The starting design is an antibody Fv that sits across several strands and neighbouring loops of its target, the [ribosomal protein bS18]-alanine N-acetyltransferase from Alphaproteobacteria. The heavy chain (HC) supplies most of the interface, and the light chain (LC) contributes through CDR-L3. All complexes here are modelled, and the binding outcomes are predictions drawn from them, not measurements.

Target sequence: MRLEVLHIAHSEMIAHLHKESFDENWSIQAFADLVGLPATFGFMAHLQDQPAGFILCQGDEVEAEIITIATSPDFRRQGLAKALLRQACEKTKRMFLEVDEMNKGAIVFYKTMGFSQIARRKNYYTHSKAPKTDALVMERKND

Starting design: VH: QVQLVQSGAEVKKPGASVKVSCKAFGYISLLAPMHWVRQAPGQGLEWVGWIKPANGQTNYAQKFQGRVTMTRDTSISTAYMELSRLRSDDTAVYYCARETLTNGPLIIWGQGTMVTVSS VL: DIQMTQSPSSVSASVGDRVTIACRASESISDHLNWYQQRPGKAPQLLIYAASKLQSGVPSRFSGSGSGTDFTLTINSLQPEDFATYYCQQDYTGIYTFGGGTKLEIK

Computed backbone of the complex, before any changes:
Amino acid sequence: MRLEVLHIAHSEMIAHLHKESFDENWSIQAFADLVGLPATFGFMAHLQDQPAGFILCQGDEVEAEIITIATSPDFRRQGLAKALLRQACEKTKRMFLEVDEMNKGAIVFYKTMGFSQIARRKNYYTHSKAPKTDALVMERKND
Amino acid sequence: QVQLVQSGAEVKKPGASVKVSCKAFGYISLLAPMHWVRQAPGQGLEWVGWIKPANGQTNYAQKFQGRVTMTRDTSISTAYMELSRLRSDDTAVYYCARETLTNGPLIIWGQGTMVTVSS
Amino acid sequence: DIQMTQSPSSVSASVGDRVTIACRASESISDHLNWYQQRPGKAPQLLIYAASKLQSGVPSRFSGSGSGTDFTLTINSLQPEDFATYYCQQDYTGIYTFGGGTKLEIK
């Protein structure tokens, strides 16, 4: 597994990886615009010389937030998300994220990685065929 | 250090639409929603809704459902609020405001945009 | 939507007075209650968040209390700059609501 710093040339690859993980799809140009922002940082993970996952964050050395994280379904259980998250957390003193209360797998993963819930935002996520759900705001304090 | 700068005053006739812009200068969170709040002359604050810059997700007050559309362009750090089928009671100052990532208080406010709807 | 009822709608007071403003939510909002100050012709400014926490730069004469449905803003020893309109606001849900406001006037 090899990690490299995310840069604008990765925009097509991360748009593809994101599409494999989420119902909502961002365009290649949307990712290029995000990666080009001054406060944006992130990492691309390669497994067997193939793009396998990425993490996209925004912030600085004091505080940052995870905008999105995605790993290829083809490389599940290879520790990609863990490696990406560890690398991103080294860049800041405090990392924040929001997660849907219904995403139990992600919540368990983030707790395992040292995140704890610090807030709940009621009726935050809108779903086309289901009731609104709460967002959990989670924080990890990094050394 | 974050500053929100809004577009200029507008005068509209009933039935028209208005689109107000809010440009952010300095660092802003893409996960923290950008809110719109209005205030009619001599009246209180009324929440219109929010948009999340990262993905365009919106929430609107029930009163504005079907008449308001919020959008953003992250490449120029700008949020927009469009209100359609204007009525005279839509005359108000429209503020954009930003919340914190961890809680919802509105800590940074734009200067406000006066929208006057008169027949 | 959660309705926020603010009282009184106006209050007259003198410099040095203690003033208390009340806010009631139509259902429990835990501690998700914020207070704003607005001077004429200006955008609102955050004073108190999470019912009782002072925003950075806000004088210690401002304090907030309450949880659930009943909240108060207290201003100890009013100063000339405190004559303004005050709003409570809930952020408990993804749909925000403000109280009707309390205008604090010089007596």
């Amino acid at each position: 597994m090899r990690l490299e710093v995310l840069h604008i040339a990765h925009s097509e690859m991360i748009a593809h990886l994101h599409k494999e993980s989420f119902d909502e799809n961002w365009s290649i140009q949307a990712f290029a615009d995000l990666v080009g922002l001054p406060a944006t940082f992130g990492f691309m993970a390669h497994l067997q010389d193939q793009p396998a996952g990425f993490i996209l964050c925004q912030g600085d050395e004091v505080e940052a937030e995870i905008i999105t994280i995605a790993t290829s379904p083809d490389f599940r259980r290879q520790g990609l998300a863990k490696a990406l998250l560890r690398q991103a957390c080294e860049k800041t003193k405090r990392m924040f994220l929001e997660v849907d209360e219904m995403n139990k797998g992600a919540i368990v993963f983030y707790k395992t990685m040292g995140f704890s819930q610090i807030a709940r935002r009621k009726n935050y996520y809108t779903h086309s065929k289901a009731p609104k759900t709460d967002a959990l705001v989670m924080e990890r304090k990094n050394d | 250090q974050v500053q929100l700068v809004q577009s200029g005053a507008e005068v509209k006739k009933p039935g028209a639409s208005v689109k107000v812009s809010c440009k952010a200068f300095g660092y802003i969170s893409l996960l923290a929603p950008m809110h719109w709040v209005r205030q009619a002359p001599g009246q209180g604050l009324e929440w219109v809704g929010w948009i999340k810059p990262a993905n365009g997700q919106t929430n609107y007050a029930q009163k504005f459902q079907g008449r308001v559309t919020m959008t953003r362009d992250t490449s120029i750090s700008t949020a927009y609020m469009e209100l359609s089928r204007l009525r005279s009671d839509d005359t108000a100052v429209y503020y954009c405001a930003r919340e914190t990532l961890t809680n919802g208080p509105l800590i940074i406010w734009g200067q406000g945009t006066m929208v006057t709807v008169s027949s | 939507d959660i309705q926020m009822t603010q009282s009184p709608s106006s209050v007259s007071a003198s410099v040095g007075d203690r003033v208390t403003i009340a806010c009631r939510a139509s259902e429990s909002i835990s501690d998700h209650l914020n207070w704003y100050q607005q001077r004429p012709g200006k955008a609102p400014q955050l004073l108190i968040y999470a019912a009782s926490k002072l925003q950075s730069g806000v004088p210690s004469r401002f304090s907030g209390s309450g949880s659930g449905t009943d909240f108060t803003l207290t201003i100890n020893s009013l100063q000339p700059e405190d004559f303004a309109t005050y709003y409570c606001q809930q952020d408990y849900t993804g749909i925000y609501t403000f109280g009707g406001g309390t205008k604090l006037e010089i007596k």

Numbering runs sequentially along each chain and follows no antibody scheme. In CDR-H1, HC Tyr27 rests on target Ala39, Gln58 and Gly59, and HC Leu31 lies against target Glu65 and Ile67. HC Pro33 and HC Trp50 both meet target Tyr124. Salt bridges join HC Lys52 to target Glu98 and HC Glu99 to target Arg121. HC Leu101 and HC Thr102 cover the area around target Phe96, while CDR-L3 pairs its backbone with that of target Lys122.

Trial 1 makes HC Glu99Asp in CDR-H3, and predicted affinity increases. Aspartate keeps the salt bridge to target Arg121 with a side chain one methylene shorter, which may hold the charge in place with less flexibility to give up. Elsewhere, HC Tyr27 loses its hydrogen bonds to target Gln58 and Glu65. This variant becomes the working design.

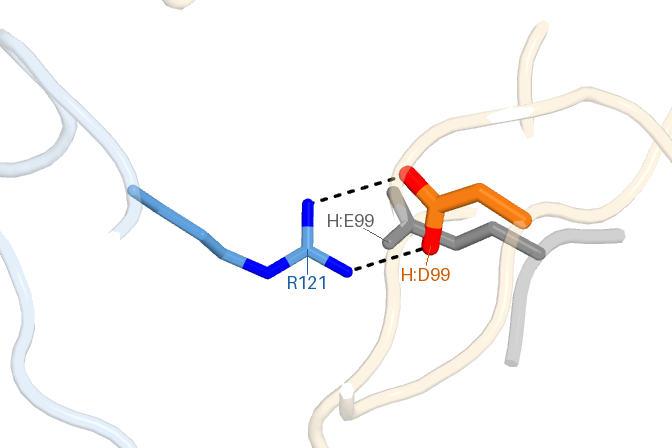
HC Glu99Asp beside target Arg121, with the old side chain in gray, the new one in orange and the target in blue. Only one of the repeated predictions is pictured each time, with dashes for its possible hydrogen bonds; a bond that most other predictions lack is treated as absent in the text.

Trial 2 pairs HC Asn55Asp in CDR-H2 with HC Pro105Ala in CDR-H3, giving an increase in predicted affinity. HC position 55 lies against target Trp26 before and after, and HC position 105 has no lasting contact either way. The gains appear elsewhere: HC Leu31 reaches target Glu98, HC Thr102 meets target Ala119, and LC Tyr96 hydrogen-bonds to target Arg121. The loops may have settled differently, but neither mutation can be credited alone. Both are carried forward.

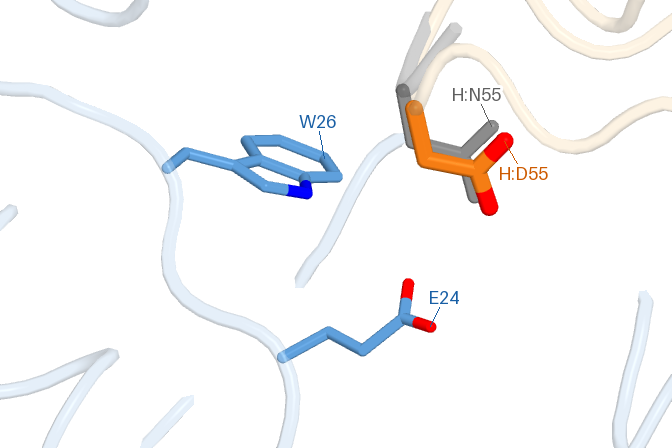
HC Asn55Asp with target Glu24 and Trp26.

With LC Gly94Ser in CDR-L3, trial 3 decreases predicted affinity. Serine keeps the backbone pairing with target Lys122 and adds a side-chain hydrogen bond to that residue's backbone. However, HC Leu101 loses its backbone hydrogen bond to target Arg121, and HC Thr102 leaves target Ala119. The local gain apparently does not cover the cost in CDR-H3, and the mutation is dropped.

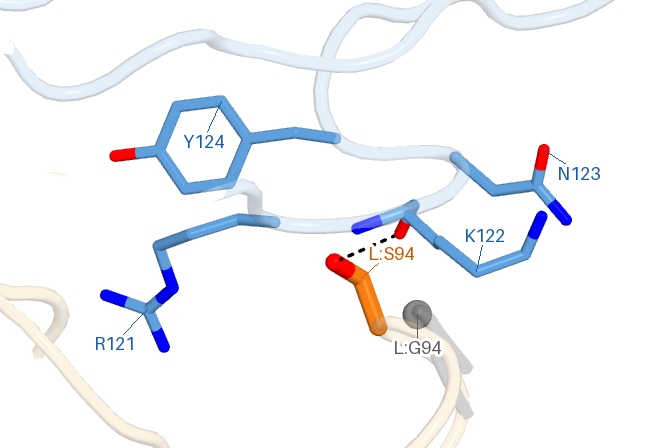
LC Gly94Ser alongside target Arg121, Lys122, Asn123 and Tyr124.

Trial 4 tests LC Gly94Ala, and predicted affinity again decreases. The backbone bond to target Lys122 survives, but the same CDR-H3 contacts disappear as with serine. This shared pattern suggests that the position benefits from glycine's small size or backbone freedom. The working design keeps glycine.

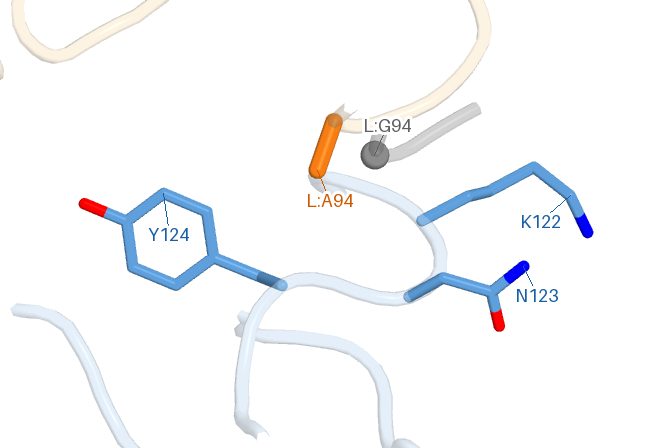
LC Gly94Ala next to target Lys122, Asn123 and Tyr124.

In trial 5, HC Lys52Asn in CDR-H2 brings a large decrease in predicted affinity. Lysine forms a salt bridge with target Glu98 and lies along target Tyr124. The shorter, neutral asparagine still touches the tyrosine and hydrogen-bonds to it, but cannot replace the charge pair, which is probably the main loss. HC Pro33, HC Asp55 and HC Thr102 also lose packing contacts. Lysine is retained.

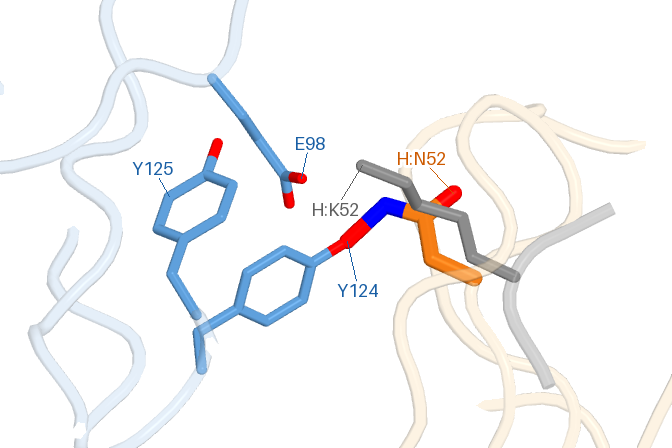
HC Lys52Asn with target Glu98, Tyr124 and Tyr125.

Trial 6 introduces HC Asp99Tyr, and predicted affinity decreases sharply. The salt bridge to target Arg121 gives way to a bulky, neutral ring that only grazes target Arg121 and Tyr124. HC Asn103 gains a backbone hydrogen bond to the arginine, but HC Leu31 and HC Lys52 both lose contacts with target Tyr124. Since both acids fare better than tyrosine, negative charge seems to be what suits this site. Aspartate stays.

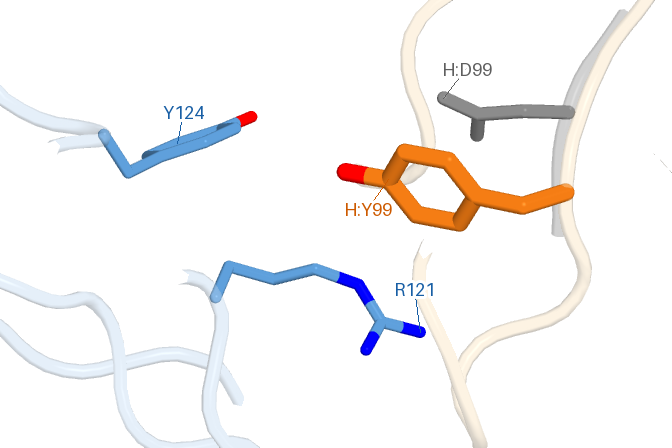
HC Asp99Tyr near target Arg121 and Tyr124.

HC Thr102Asp, the CDR-H3 mutation of trial 7, greatly decreases predicted affinity. Threonine sits against target Ile118 and Ala119, whereas aspartate hardly engages them. A carboxylate is costly to strip of water, and these nonpolar side chains probably offer little in return. The neighbouring HC Thr100 and HC Leu101 also lose their backbone hydrogen bonds to target Arg121. The mutation is discarded.

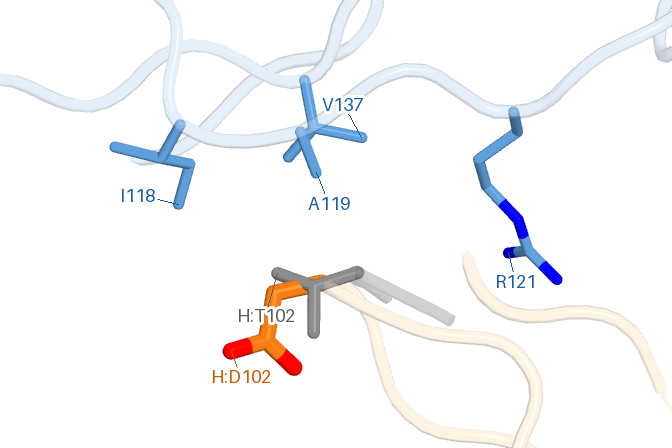
HC Thr102Asp among target Ile118, Ala119, Arg121 and Val137.

Trial 8 combines HC Pro33Trp in CDR-H1 with HC Lys52Asn, and the result is a large decrease in predicted affinity. In the working design, both original residues touch target Tyr124 and the lysine pairs with target Glu98. The variant cannot be placed reliably on the target, so its contacts are unknown. Because HC Lys52Asn is already very costly alone, the tryptophan's own effect remains unclear. Neither is kept.

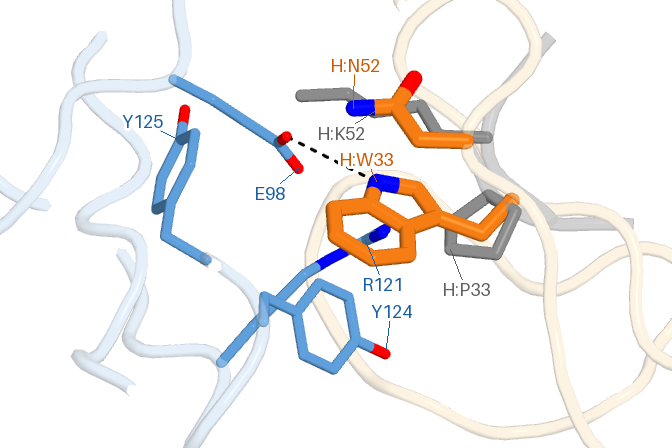
HC Lys52Asn and HC Pro33Trp with target Glu98, Arg121, Tyr124 and Tyr125.

Trial 9 makes LC Thr93Asn in CDR-L3, which increases predicted affinity. Both side chains only brush target Lys122 and Asn123, so local contacts do not explain the gain. The effect may be indirect, as HC Asn103 now forms a backbone hydrogen bond to target Arg121. The mutation joins the working design.

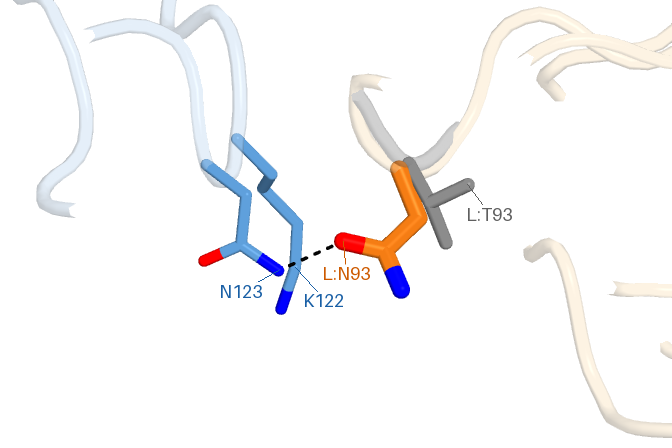
LC Thr93Asn beside target Lys122 and Asn123.

When trial 10 places HC Leu101Trp in CDR-H3, predicted affinity decreases steeply. Leucine fits against target Phe96, Glu98 and Val137 while its backbone bonds to target Arg121. Of these, tryptophan keeps only the phenylalanine contact, which suggests that its rigid double ring is too large for the space. HC Gln57 also slips off target Tyr125. Leucine remains in place.

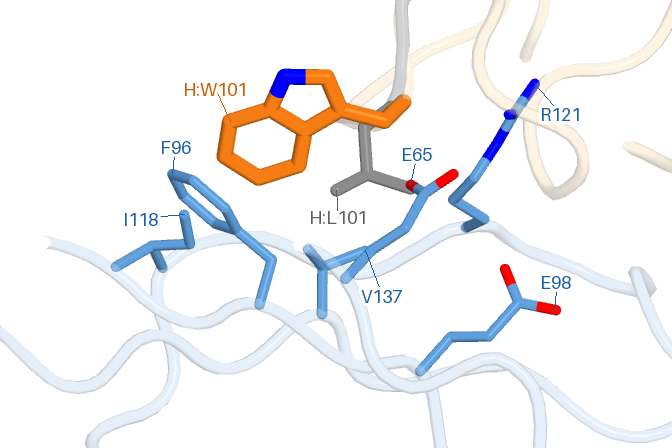
HC Leu101Trp amid target Glu65, Phe96, Glu98, Ile118, Arg121 and Val137.

Trial 11 joins HC Trp50Ile in CDR-H2 to LC Tyr92Leu in CDR-L3, and predicted affinity decreases. The LC leucine still lies against target Lys122, but the HC isoleucine loses the contact that tryptophan makes with target Tyr124. In addition, HC Thr100 loses its bond to target Arg121, and HC Leu101 leaves target Phe96. The missing aromatic contact is a plausible cause, although neither mutation is tested alone. Both are set aside.

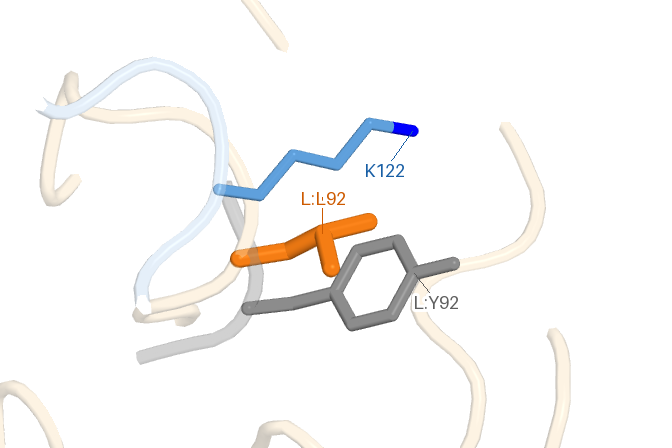
LC Tyr92Leu next to target Lys122.

In trial 12, HC Asn103Thr in CDR-H3 and LC Ser30Gly in CDR-L1 leave predicted affinity about the same. The backbone hydrogen bond from HC position 103 to target Arg121 fades to a light touch, and LC position 30 makes no persistent contact in either form. That bond therefore looks dispensable, which weakens it as an explanation for trial 9. The working design is unchanged.

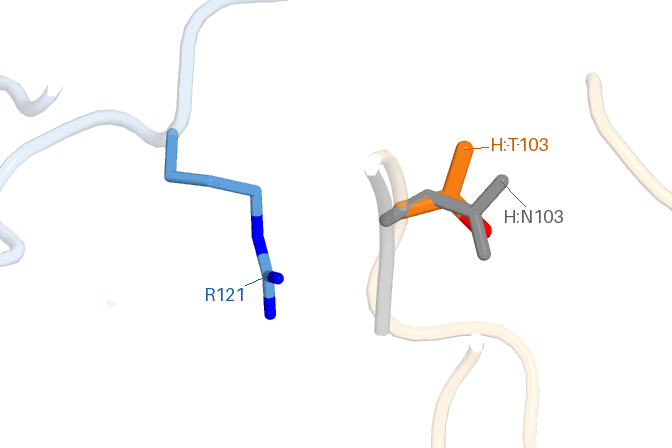
HC Asn103Thr with target Arg121.

Trial 13 tries HC Thr102Leu, and predicted affinity holds roughly steady. Leucine keeps the contacts with target Ile118 and Ala119 and extends to target Val137, while HC Asn103 loses its bond to target Arg121. Taken with the aspartate result, this suggests that the patch accepts uncharged side chains of different sizes without rewarding extra hydrophobic contact. Threonine is kept.

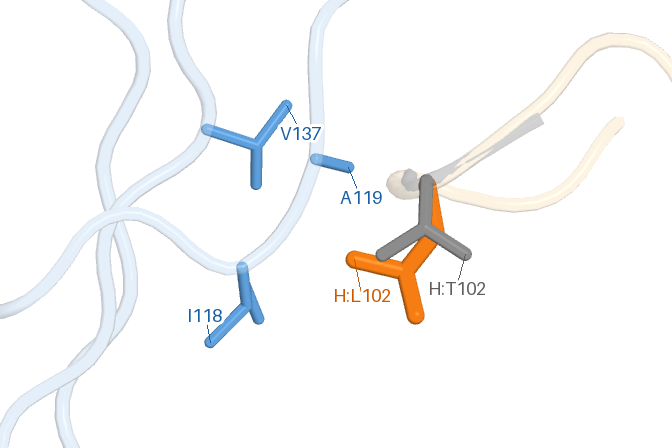
HC Thr102Leu beside target Ile118, Ala119 and Val137.

For HC Tyr27Arg in CDR-H1, trial 14 shows a decrease in predicted affinity. Tyrosine rests on target Ala39 and Gln58, whereas arginine merely skims target Gly59 and Asp60 and forms no salt bridge. A flexible, charged side chain seems a poor substitute for the ring, even though HC Ile76 gains contact with target Leu34 and LC Asn93 with target Asn123. The mutation is not adopted.

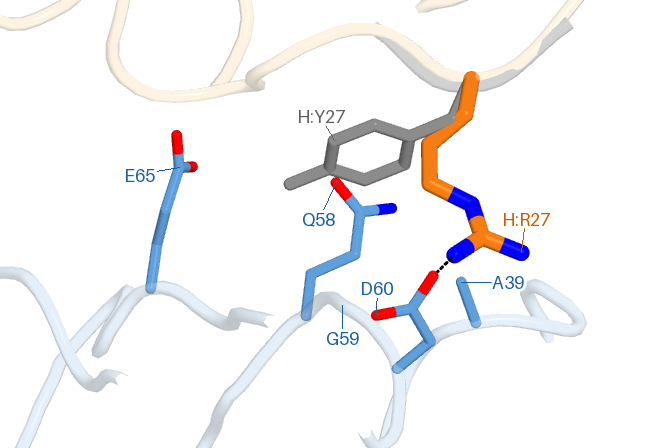
HC Tyr27Arg with target Ala39, Gln58, Gly59, Asp60 and Glu65.

Trial 15 changes CDR-H2 with HC Ala54Val and HC Gln57Asn, and predicted affinity is essentially unchanged. Valine settles against target Trp26, which alanine scarcely reaches. Asparagine keeps the hydrogen bond to the backbone of target Thr126 but gives up glutamine's contact with target Tyr125, and HC Asn59 gains a bond to target Thr126. The gains and the loss may cancel. Neither mutation is carried forward.

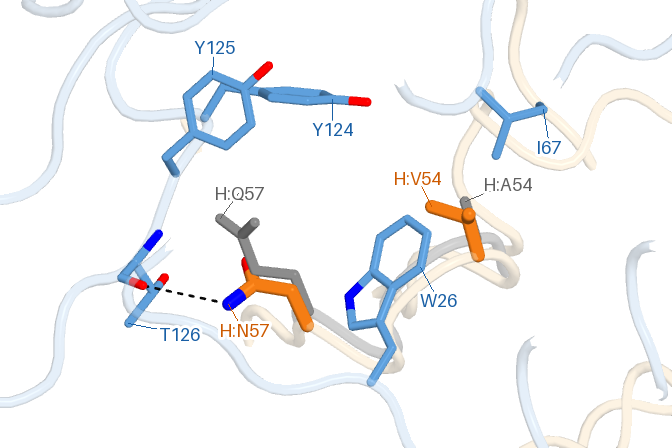
HC Gln57Asn and HC Ala54Val with target Trp26, Ile67, Tyr124, Tyr125 and Thr126.

HC Pro33Lys and HC Leu101His come together in trial 16, where predicted affinity decreases greatly. Proline against target Tyr124 and leucine against target Phe96, Glu98 and Val137 are both replaced by more polar residues. This may spoil the packing, but the variant has no dependable modelled placement, so the cause cannot be traced to particular contacts or to one mutation. Both are rejected.

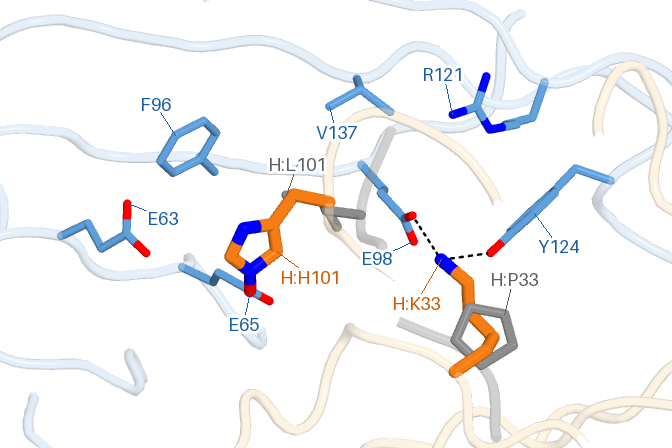
HC Leu101His and HC Pro33Lys with target residues including Phe96, Glu98, Arg121, Tyr124 and Val137.

Trial 17 makes HC Thr58Glu in CDR-H2, with no appreciable change in predicted affinity. Either residue has only glancing contact with target Thr126, so the added charge probably stays in solvent. The working design keeps threonine.

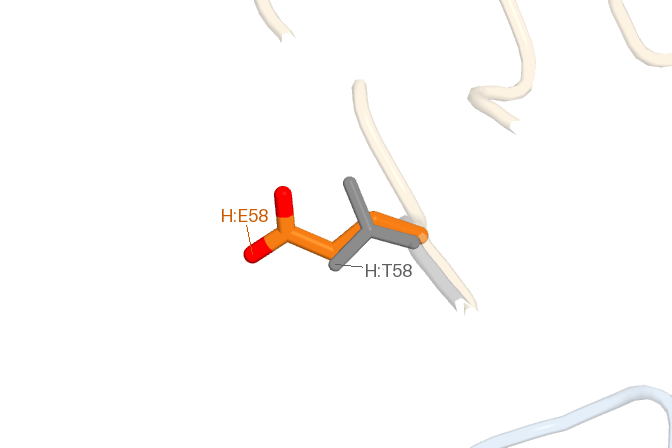
HC Thr58Glu, with no target residue near enough to be drawn.

The best design overall is the one from trial 9, carrying HC Asn55Asp, HC Glu99Asp, HC Pro105Ala and LC Thr93Asn. Its predicted affinity is far higher than that of the starting design, and its interface is modelled with moderate confidence.

Final design: VH: QVQLVQSGAEVKKPGASVKVSCKAFGYISLLAPMHWVRQAPGQGLEWVGWIKPADGQTNYAQKFQGRVTMTRDTSISTAYMELSRLRSDDTAVYYCARDTLTNGALIIWGQGTMVTVSS VL: DIQMTQSPSSVSASVGDRVTIACRASESISDHLNWYQQRPGKAPQLLIYAASKLQSGVPSRFSGSGSGTDFTLTINSLQPEDFATYYCQQDYNGIYTFGGGTKLEIK

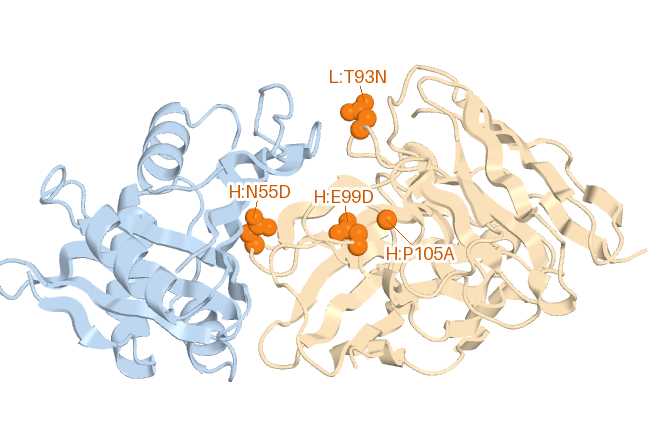
The whole final complex, with the target in pale blue, the binder in pale orange and the side chains that differ from the start as orange spheres.

Against this target, the predictions favor a binder that matches the charges of target Arg121 and Glu98. That means an acid at HC position 99, preferably aspartate, and lysine at HC position 52. Hydrogen bonds from the CDR-H3 backbone and LC Tyr96 further surround the arginine.

Around these charge pairs, the predictions favor well-fitted packing. They prefer leucine at HC position 101 against target Phe96 and Val137, an uncharged residue such as threonine or leucine at HC position 102 against target Ile118 and Ala119, and tyrosine at HC position 27. HC Pro33 and HC Trp50 look worth keeping on target Tyr124, though that evidence comes only from paired mutations. Beside target Lys122, glycine is preferred at LC position 94 and asparagine at LC position 93. HC Asp55 and HC Ala105 are supported only as a pair, and the aspartate sits near the like charge of target Glu24.

The predictions argue against removing either salt bridge, putting an acid on the nonpolar patch at target Ile118, enlarging HC Leu101 to tryptophan, trading HC Tyr27 for arginine, or adding even a small side chain at LC Gly94. An extra hydrogen bond or packing contact does not reliably increase predicted affinity when other parts of the interface loosen with it.